A methionine flanked by two acidic residues lies in a loop of the target, a phage tail assembly protein from Gammaproteobacteria. This loop and the neighbouring helices form the site addressed by a 125-residue nanobody. All structures and binding changes described here are predictions of a computational model, and none has been observed experimentally.

Target sequence: MKKTSVTIKLEYPIEYGEETISEIVLKRPKGKHLRKLPAEMDMDDILLFAGELSDLTPAQIDELDAADITKIQEKISGFLERGQKTGKKPKG

Starting nanobody sequence: QVQLVESGGGSVQAGGSLRLSCAASGQISSIKDAGWFRQAPGKEREGVAALRVSTGTTYYADSVKGRFTVSLDNAKNTVYLQMNSLKPEDTALYYCAAVNLLLKNPLDPLVYTYWGQGTQVTVSA

The two are predicted to dock like this:
Amino acid sequence: MKKTSVTIKLEYPIEYGEETISEIVLKRPKGKHLRKLPAEMDMDDILLFAGELSDLTPAQIDELDAADITKIQEKISGFLERGQKTGKKPKG
Amino acid sequence: QVQLVESGGGSVQAGGSLRLSCAASGQISSIKDAGWFRQAPGKEREGVAALRVSTGTTYYADSVKGRFTVSLDNAKNTVYLQMNSLKPEDTALYYCAAVNLLLKNPLDPLVYTYWGQGTQVTVSA
């Protein structure tokens, strides 16, 4: 069974209220997520997309350390690589 | 996984020129934006010049416009930074960076994911 999500252990756990969060679970993006994605991205776009793919609220996303944001961004970039333009054979 | 290796740094007198090279290897077909960044002692890393691979569009910080040129040799998978009319304030550690995303601001280091080790440029008065 193929995984539908990826878990990232946070280097710097976040504390929000009385809760400590030490990992983030990112769902693999589907068409509904990609349809909303801007062609060009900045950090705000990346964090909004991460929020769409996770259980975290925007307030919790805002507490992430920069090092952990980099981990998340690398996973997001990896998710998106498979949509790149290439010459492809006809389907058989 | 992308590896970036800078070379070409060194010492030069003001008014001189240097050419930096950034050789890319690994899964480089997915790279969409690439650029040069620099960091002087006690200062934050800043964008210098960047290139969008798909269009060849170039971007420059105001402080280097007319003096620096970024270019790409696709055959060698190498990004160059030609630095002319160098000034002492150009002294910094220069980094090559790349990313698999089209960026709203290709001179913003925040969203770049692949980085080289840096090469030192020193410009004496």

Positions are numbered sequentially along each chain, without an antibody numbering scheme. At the outset, the binder's CDR3 runs along target E40, M41 and D42 and reaches the helical residues M43, D45, I46, Q73, E74 and E81. CDR1 also meets target E81, and CDR2 meets target E40. Every substitution is in the binder, and each design is compared with the baseline, the best sequence up to that point.

The first design combines K104→R and Y114→I in CDR3. K104 lies along target E40, M41 and D42, with a backbone hydrogen bond to M41 and salt bridges to D42 and D45, while Y114 has no steady contact. Carrying both substitutions, the binder is predicted to attach much less firmly. The model cannot place it reliably. Arginine keeps the charge but may fit the loop poorly, although losing the tyrosine could also be responsible.

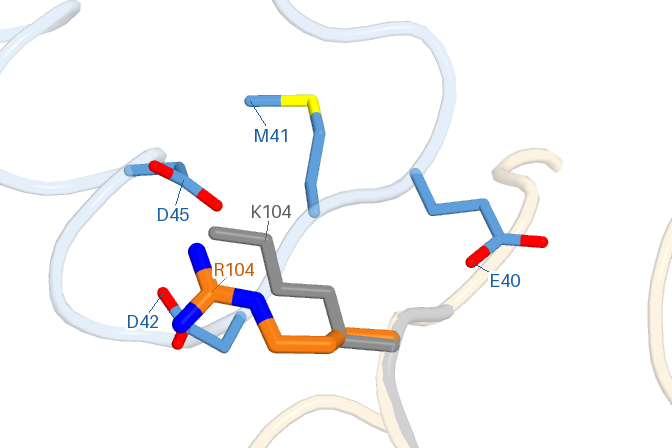
K104→R overlaid on the baseline pose near target E40, M41, D42 and D45, with the old side chain gray, the new one orange and target residues blue. In every panel, a dashed line is a polar contact in that particular model; the text goes by what most predictions agree on, which may be fewer bonds.

The next design has S30→R and A34→M in CDR1 and N100→L in CDR3. S30 and N100 both hydrogen-bond to target E81, and A34 makes no consistent contact. The predicted change in binding is an increase, and all three substitutions enter the baseline. R30 forms a salt bridge with target E81 and a hydrogen bond with S77. L100 only grazes target E74, S77 and E81, M34 adds no contact, and binder K104 loses its salt bridge to target D42. Charge pairing on the acidic helix is a plausible source of the gain, but no substitution is isolated.

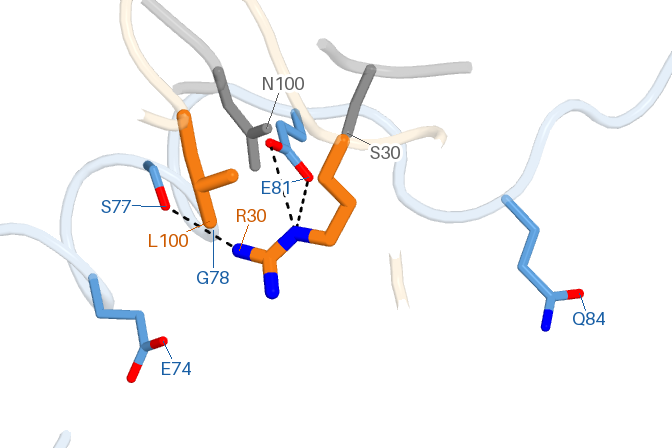
S30→R and N100→L beside target E74, S77, G78, E81 and Q84.

L100→W and L103→F put aromatic rings at two lightly engaged CDR3 positions: L100 brushes the target helix around S77, and L103 brushes target E40 and M41. Following these substitutions, the modelled complex is far less stable. No dependable binding mode emerges, which suggests that sparse contact need not mean spare room for a ring.

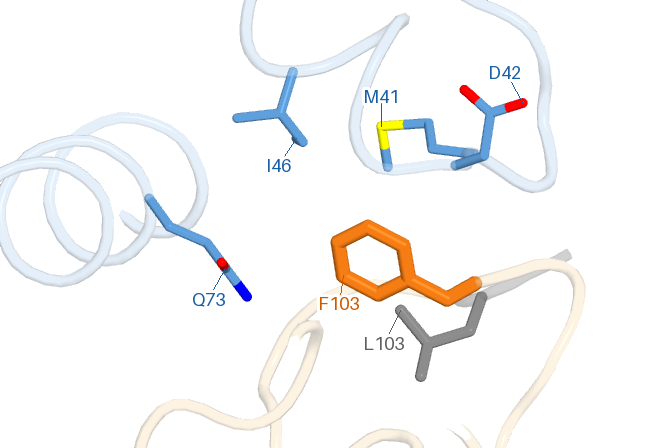
L103→F near target M41, D42, I46 and Q73.

V111→W replaces a CDR3 valine that rests against target D42, M43 and I46 and hydrogen-bonds through its backbone to Q73. The variant's affinity is estimated to be far below that of the baseline. Its position on the target is unresolved, probably because the indole is too large for the space between the target's helices.

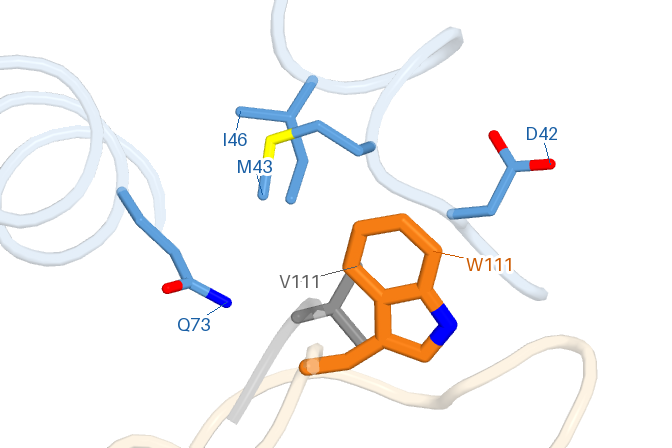
V111→W among target D42, M43, I46 and Q73.

Another CDR3 design combines L102→W, K104→V and L110→I. L102 lies against target E40, and both it and K104 pair backbone to backbone with M41. K104 also spans target P38 and E40 to D42 and forms a salt bridge with D45, while L110 touches target M43. Taken together, the substitutions appear in the model to disfavor binding strongly. The complex is not confidently defined. Valine cannot supply the salt bridge, but either of the other changes may also contribute.

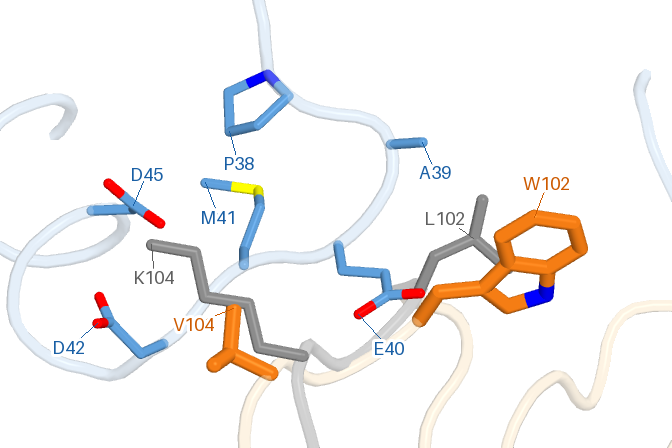
K104→V and L102→W along target P38 to D42 and D45.

R30→S, L102→N and V111→L alter separate parts of the interface. R30 engages target S77 and E81, L102 sits on target E40 and M41, and V111 meets target D42, M43, I46 and Q73. With this set, the binder is expected to hold the target much less firmly. S30 still touches E81 but lacks the salt bridge and the bond to S77, N102 keeps the leucine's contacts, and L111 loses I46. Binder K104 regains its salt bridge to target D42, apparently too little to offset the losses.

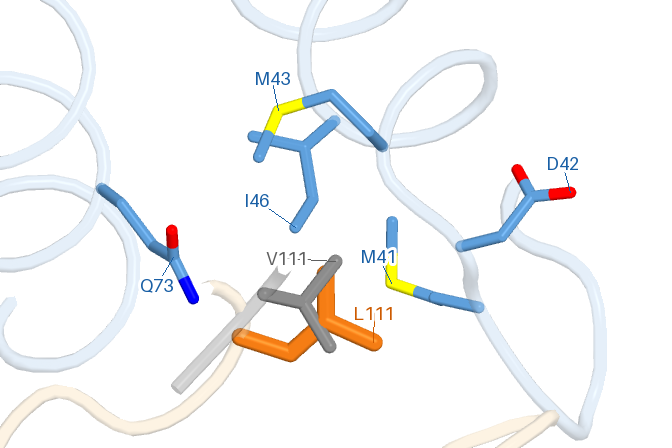
V111→L near target M41, D42, M43, I46 and Q73.

K32→R changes a CDR1 lysine in only marginal contact with target E81. The computed change in binding is a decrease. R32 hydrogen-bonds to target Q84 and makes no salt bridge with E81. The contacts do not explain the loss, but a new hydrogen bond evidently does not guarantee a better prediction.

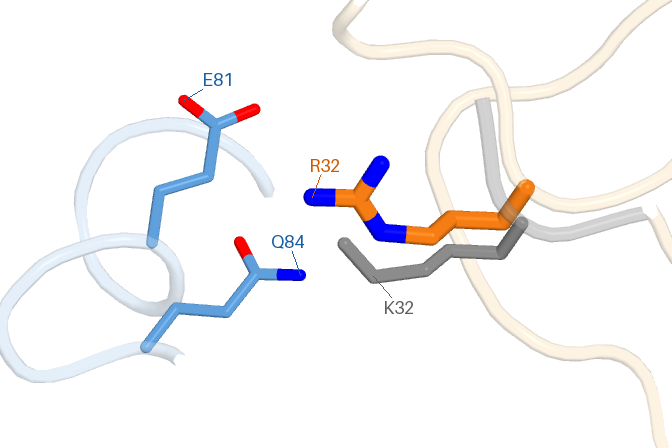
K32→R beside target E81 and Q84.

In the following design, L103→D, L110→G and V111→Y replace the CDR3 residues that skim target E40 and M41, cover M43, and adjoin D42, M43, I46 and Q73, respectively. The resulting complex is predicted to be much less stable. The model settles on no clear arrangement. An added negative charge by an acidic loop, a missing side chain over target M43 and a bulky ring at 111 are all possible causes.

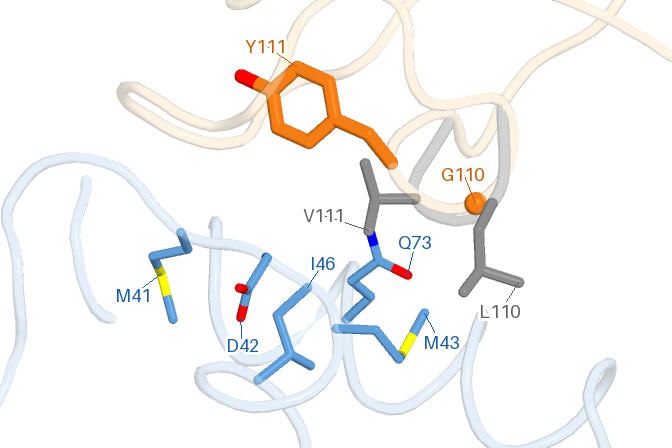
V111→Y and L110→G overlaid on the baseline pose near target M41, D42, M43, I46 and Q73.

L102→W is next made alone, at the leucine that leans on target E40 and shares a backbone hydrogen bond with M41. This variant's estimated affinity is far lower than the baseline's. No reliable complex is obtained, so the tryptophan could by itself account for the earlier result with K104→V and L110→I. Its bulk may prevent the two backbones from pairing.

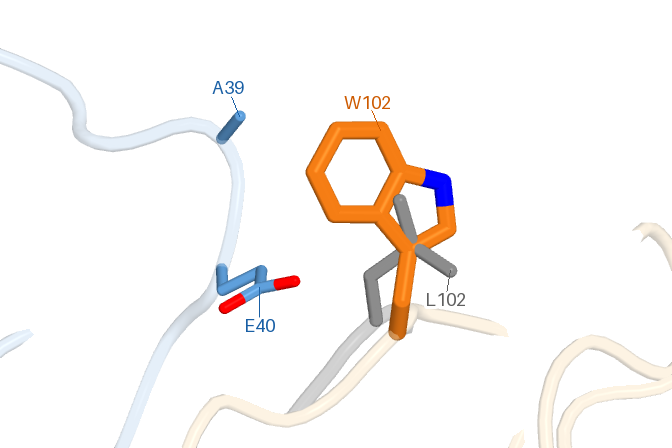
L102→W overlaid on the baseline pose beside target A39 and E40.

S29→F changes a CDR1 residue with no steady target contact, and V111→P changes the valine next to target D42, M43, I46 and Q73. As a pair, they appear in the model to favor binding, and both join the baseline. P111 keeps the backbone hydrogen bond to target Q73 but gives up the valine's packing, and F29 has no lasting contact, so the contacts do not account for the gain. Proline may stiffen CDR3 in a suitable shape, although its effect cannot be separated from that of F29.

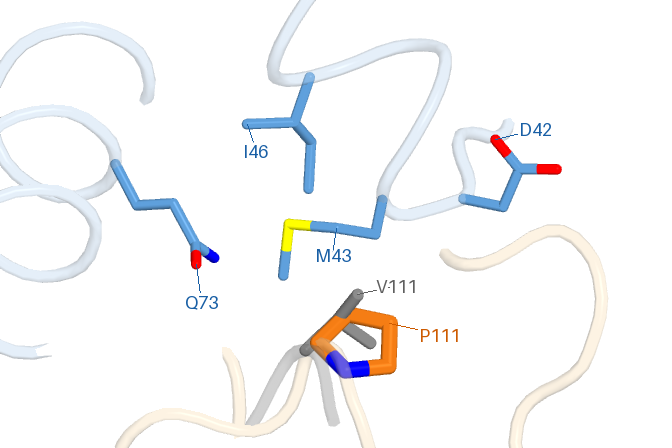
V111→P among target D42, M43, I46 and Q73.

L103→F, L110→V and P111→D then replace a leucine at the edge of target E40 and M41, the leucine on target M43, and the proline bonded to target Q73. Carrying all three, the binder is predicted to attach far less firmly. Its placement is uncertain. D111 would bring a negative charge close to target D42, and V110 may be too short to cover M43. F103 also occurs in an earlier design with a large predicted loss.

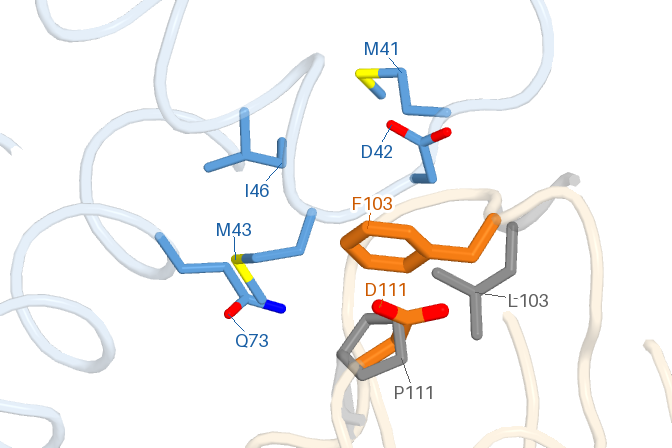
L103→F and P111→D near target M41, D42, M43, I46 and Q73.

T113→I alters a CDR3 threonine that now lies against target T70 and Q73. The model gives an increase in binding, and I113 is carried forward. Isoleucine touches the same target residues. It retains the branched shape of threonine while replacing the hydroxyl with an ethyl group, which probably covers the nonpolar parts of these helical side chains better.

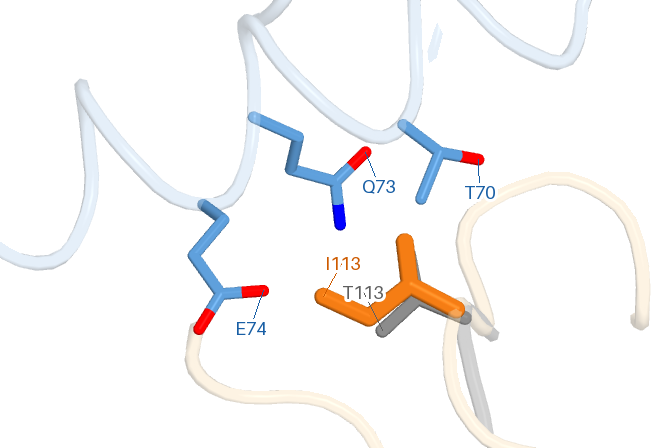
T113→I beside target T70, Q73 and E74.

L100→T, L102→R and L103→R make CDR3 more polar and more positive. L100 by now rests on target S77, L102 contacts target E40 and M41, and L103 remains peripheral to the same pair. After these substitutions, the computed complex is far less stable. The binder finds no well-defined position. Arginine might seem suited to an acidic loop, but any attraction apparently fails to make up for removing the leucines.

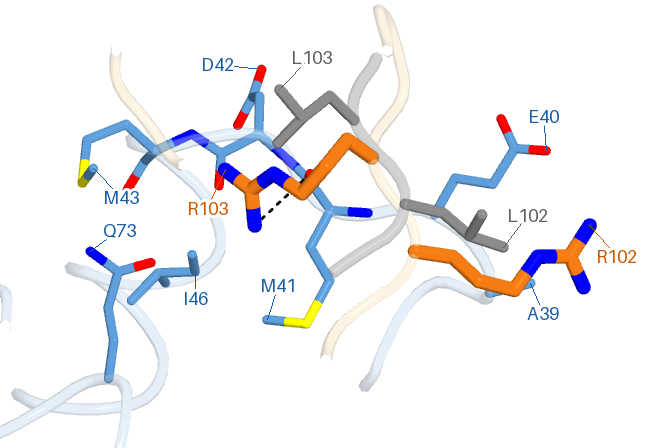
L102→R and L103→R near target A39 to M43, I46 and Q73.

L102→I and P111→L modify the leucine on target E40 and M41 and the proline whose backbone bonds to target Q73. The affinity of this variant is estimated to be well below that of the baseline, a large drop. I102 preserves the leucine's contacts. L111 keeps the hydrogen bond and adds packing with target D42, M43, I46 and Q73, and the salt bridge from binder K104 to target D42 returns. More contact thus accompanies a poorer prediction, possibly because losing the proline or adding a β-branch at 102 disturbs the shape of CDR3.

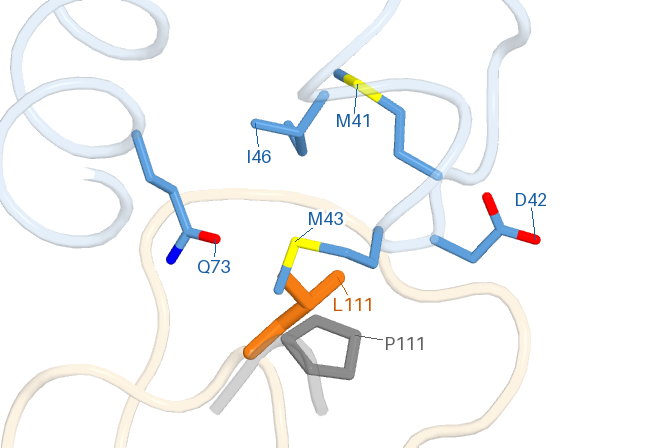
P111→L among target M41, D42, M43, I46 and Q73.

I113→P replaces the isoleucine that covers target T70 and Q73. Taken on its own, it appears to disfavor binding in the model. P113 touches the same residues, but its compact ring offers less nonpolar surface and may constrain the backbone unhelpfully.

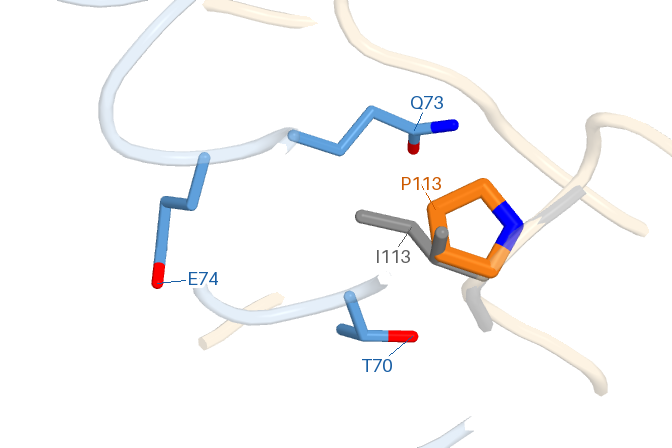
I113→P beside target T70, Q73 and E74.

I113→S puts a small polar residue in place of the same isoleucine on target T70 and Q73. With it, the binder is expected to attach less firmly. S113 trades that packing for a hydrogen bond to target Q73. Elsewhere, binder K32 gains a salt bridge to target E81, and the L100 backbone bonds to target S77. Since isoleucine is preferred over threonine, proline and serine, nonpolar coverage seems to matter more here than added polar bonds.

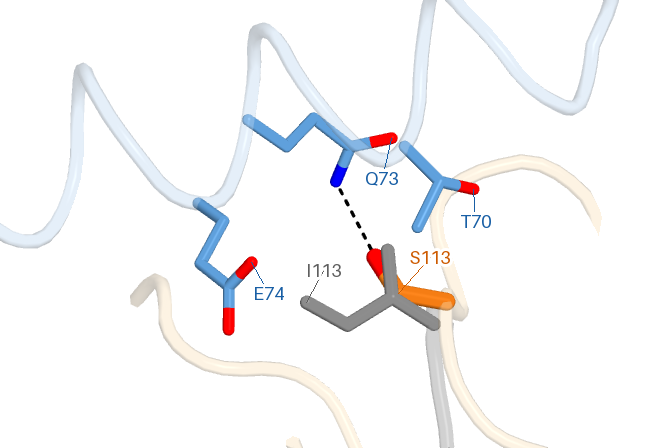
I113→S beside target T70, Q73 and E74.

L100→P and L103→D remove the leucine resting on target S77 and the one skirting target E40 and M41. The predicted change in binding is a large decrease. No trustworthy structure of the complex results. Proline may distort the start of CDR3, and aspartate may be repelled by the acidic target loop.

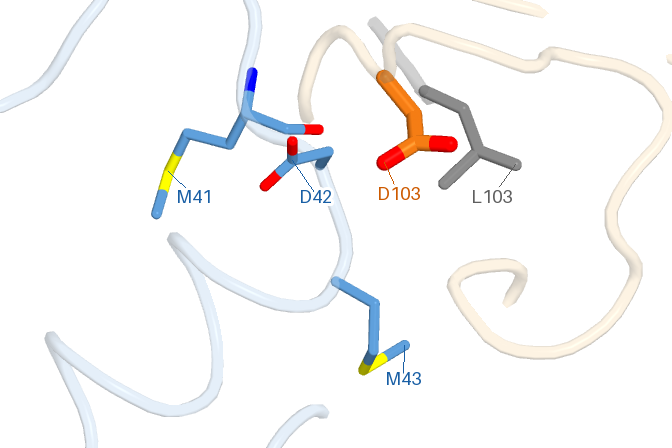
L103→D near target M41, D42 and M43.

R30→K accompanies L110→Y. In the current baseline, R30 forms salt bridges with target E74 and E81 and a hydrogen bond with S77, and L110 lies against target M43. Following the two substitutions, the modelled complex is much less stable. K30 still touches E81 but loses all these polar bonds, Y110 stays on M43, and binder K104 again pairs with target D42. Arginine's broad guanidinium group can probably bridge the helix in a way that lysine cannot, though the tyrosine may share in the loss.

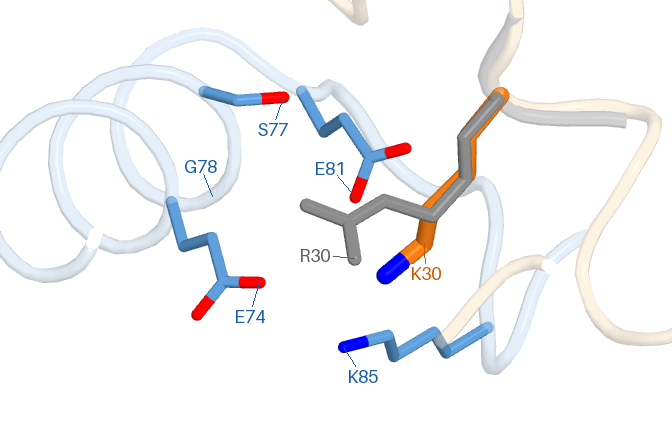
R30→K beside target E74, S77, G78, E81 and K85.

R52→K in CDR2 is paired with L103→T in CDR3. R52 forms a salt bridge with target E40, and L103 has only slight contact with target E40 and M41. The variant's affinity is estimated to be far lower than the baseline's. K52 keeps the salt bridge, T103 stays peripheral, and binder K104 recovers its bridge to target D42, so the contacts leave the loss unexplained. L103 may support the conformation of CDR3, but it is never changed alone.

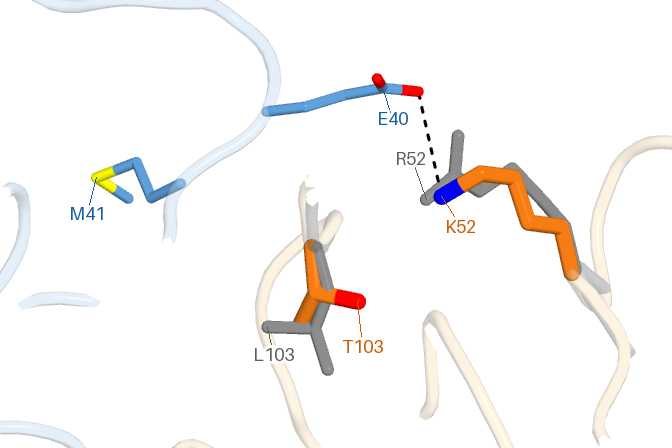
R52→K and L103→T beside target E40 and M41.

The best design overall carries S29→F, S30→R, A34→M, N100→L, V111→P and T113→I. It is predicted to bind far better than the starting nanobody, and its interface is modelled with confidence.

Final sequence: QVQLVESGGGSVQAGGSLRLSCAASGQIFRIKDMGWFRQAPGKEREGVAALRVSTGTTYYADSVKGRFTVSLDNAKNTVYLQMNSLKPEDTALYYCAAVLLLLKNPLDPLPYIYWGQGTQVTVSA

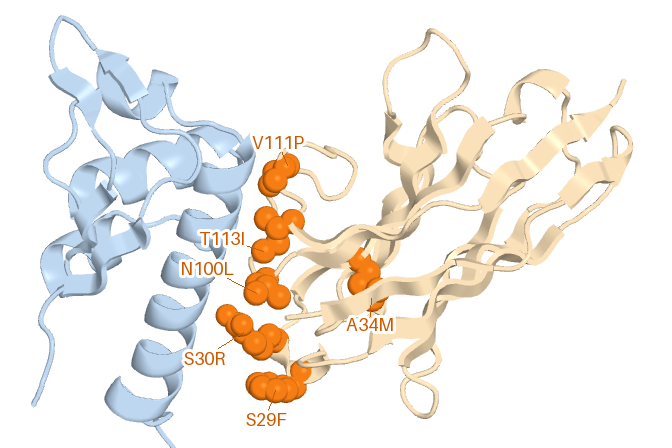
The whole final complex, with the target pale blue, the binder pale orange and side chains that differ from the start shown as orange spheres.

For this target, the predictions favor a largely aliphatic CDR3 with basic residues at specific points around it. Binder L102 and K104 pair with the backbone of target M41, while K104 and R52 form salt bridges with target D45 and E40, respectively. Arginine at 30 spans target E74, S77 and E81, and designs with serine or lysine there fare worse, though always alongside other changes. Binder L101 lies between target M41, I46, Q73 and S77, L100 rests on target S77, L110 covers target M43, and Y114 hydrogen-bonds to target E74. Position 111 appears to suit a compact residue, with proline in the best design bonding through its backbone to target Q73. Position 113 favors isoleucine against target T70 and Q73.

The clearest substitutions to avoid, each tested alone, are tryptophan at 102 or 111, proline or serine at 113, and arginine at 32. Combined substitutions also argue for keeping L103 and L110 and against placing aspartate near the acidic loop. Exchanging lysine and arginine is not a safe assumption at this site, and extra contacts do not by themselves indicate stronger predicted binding.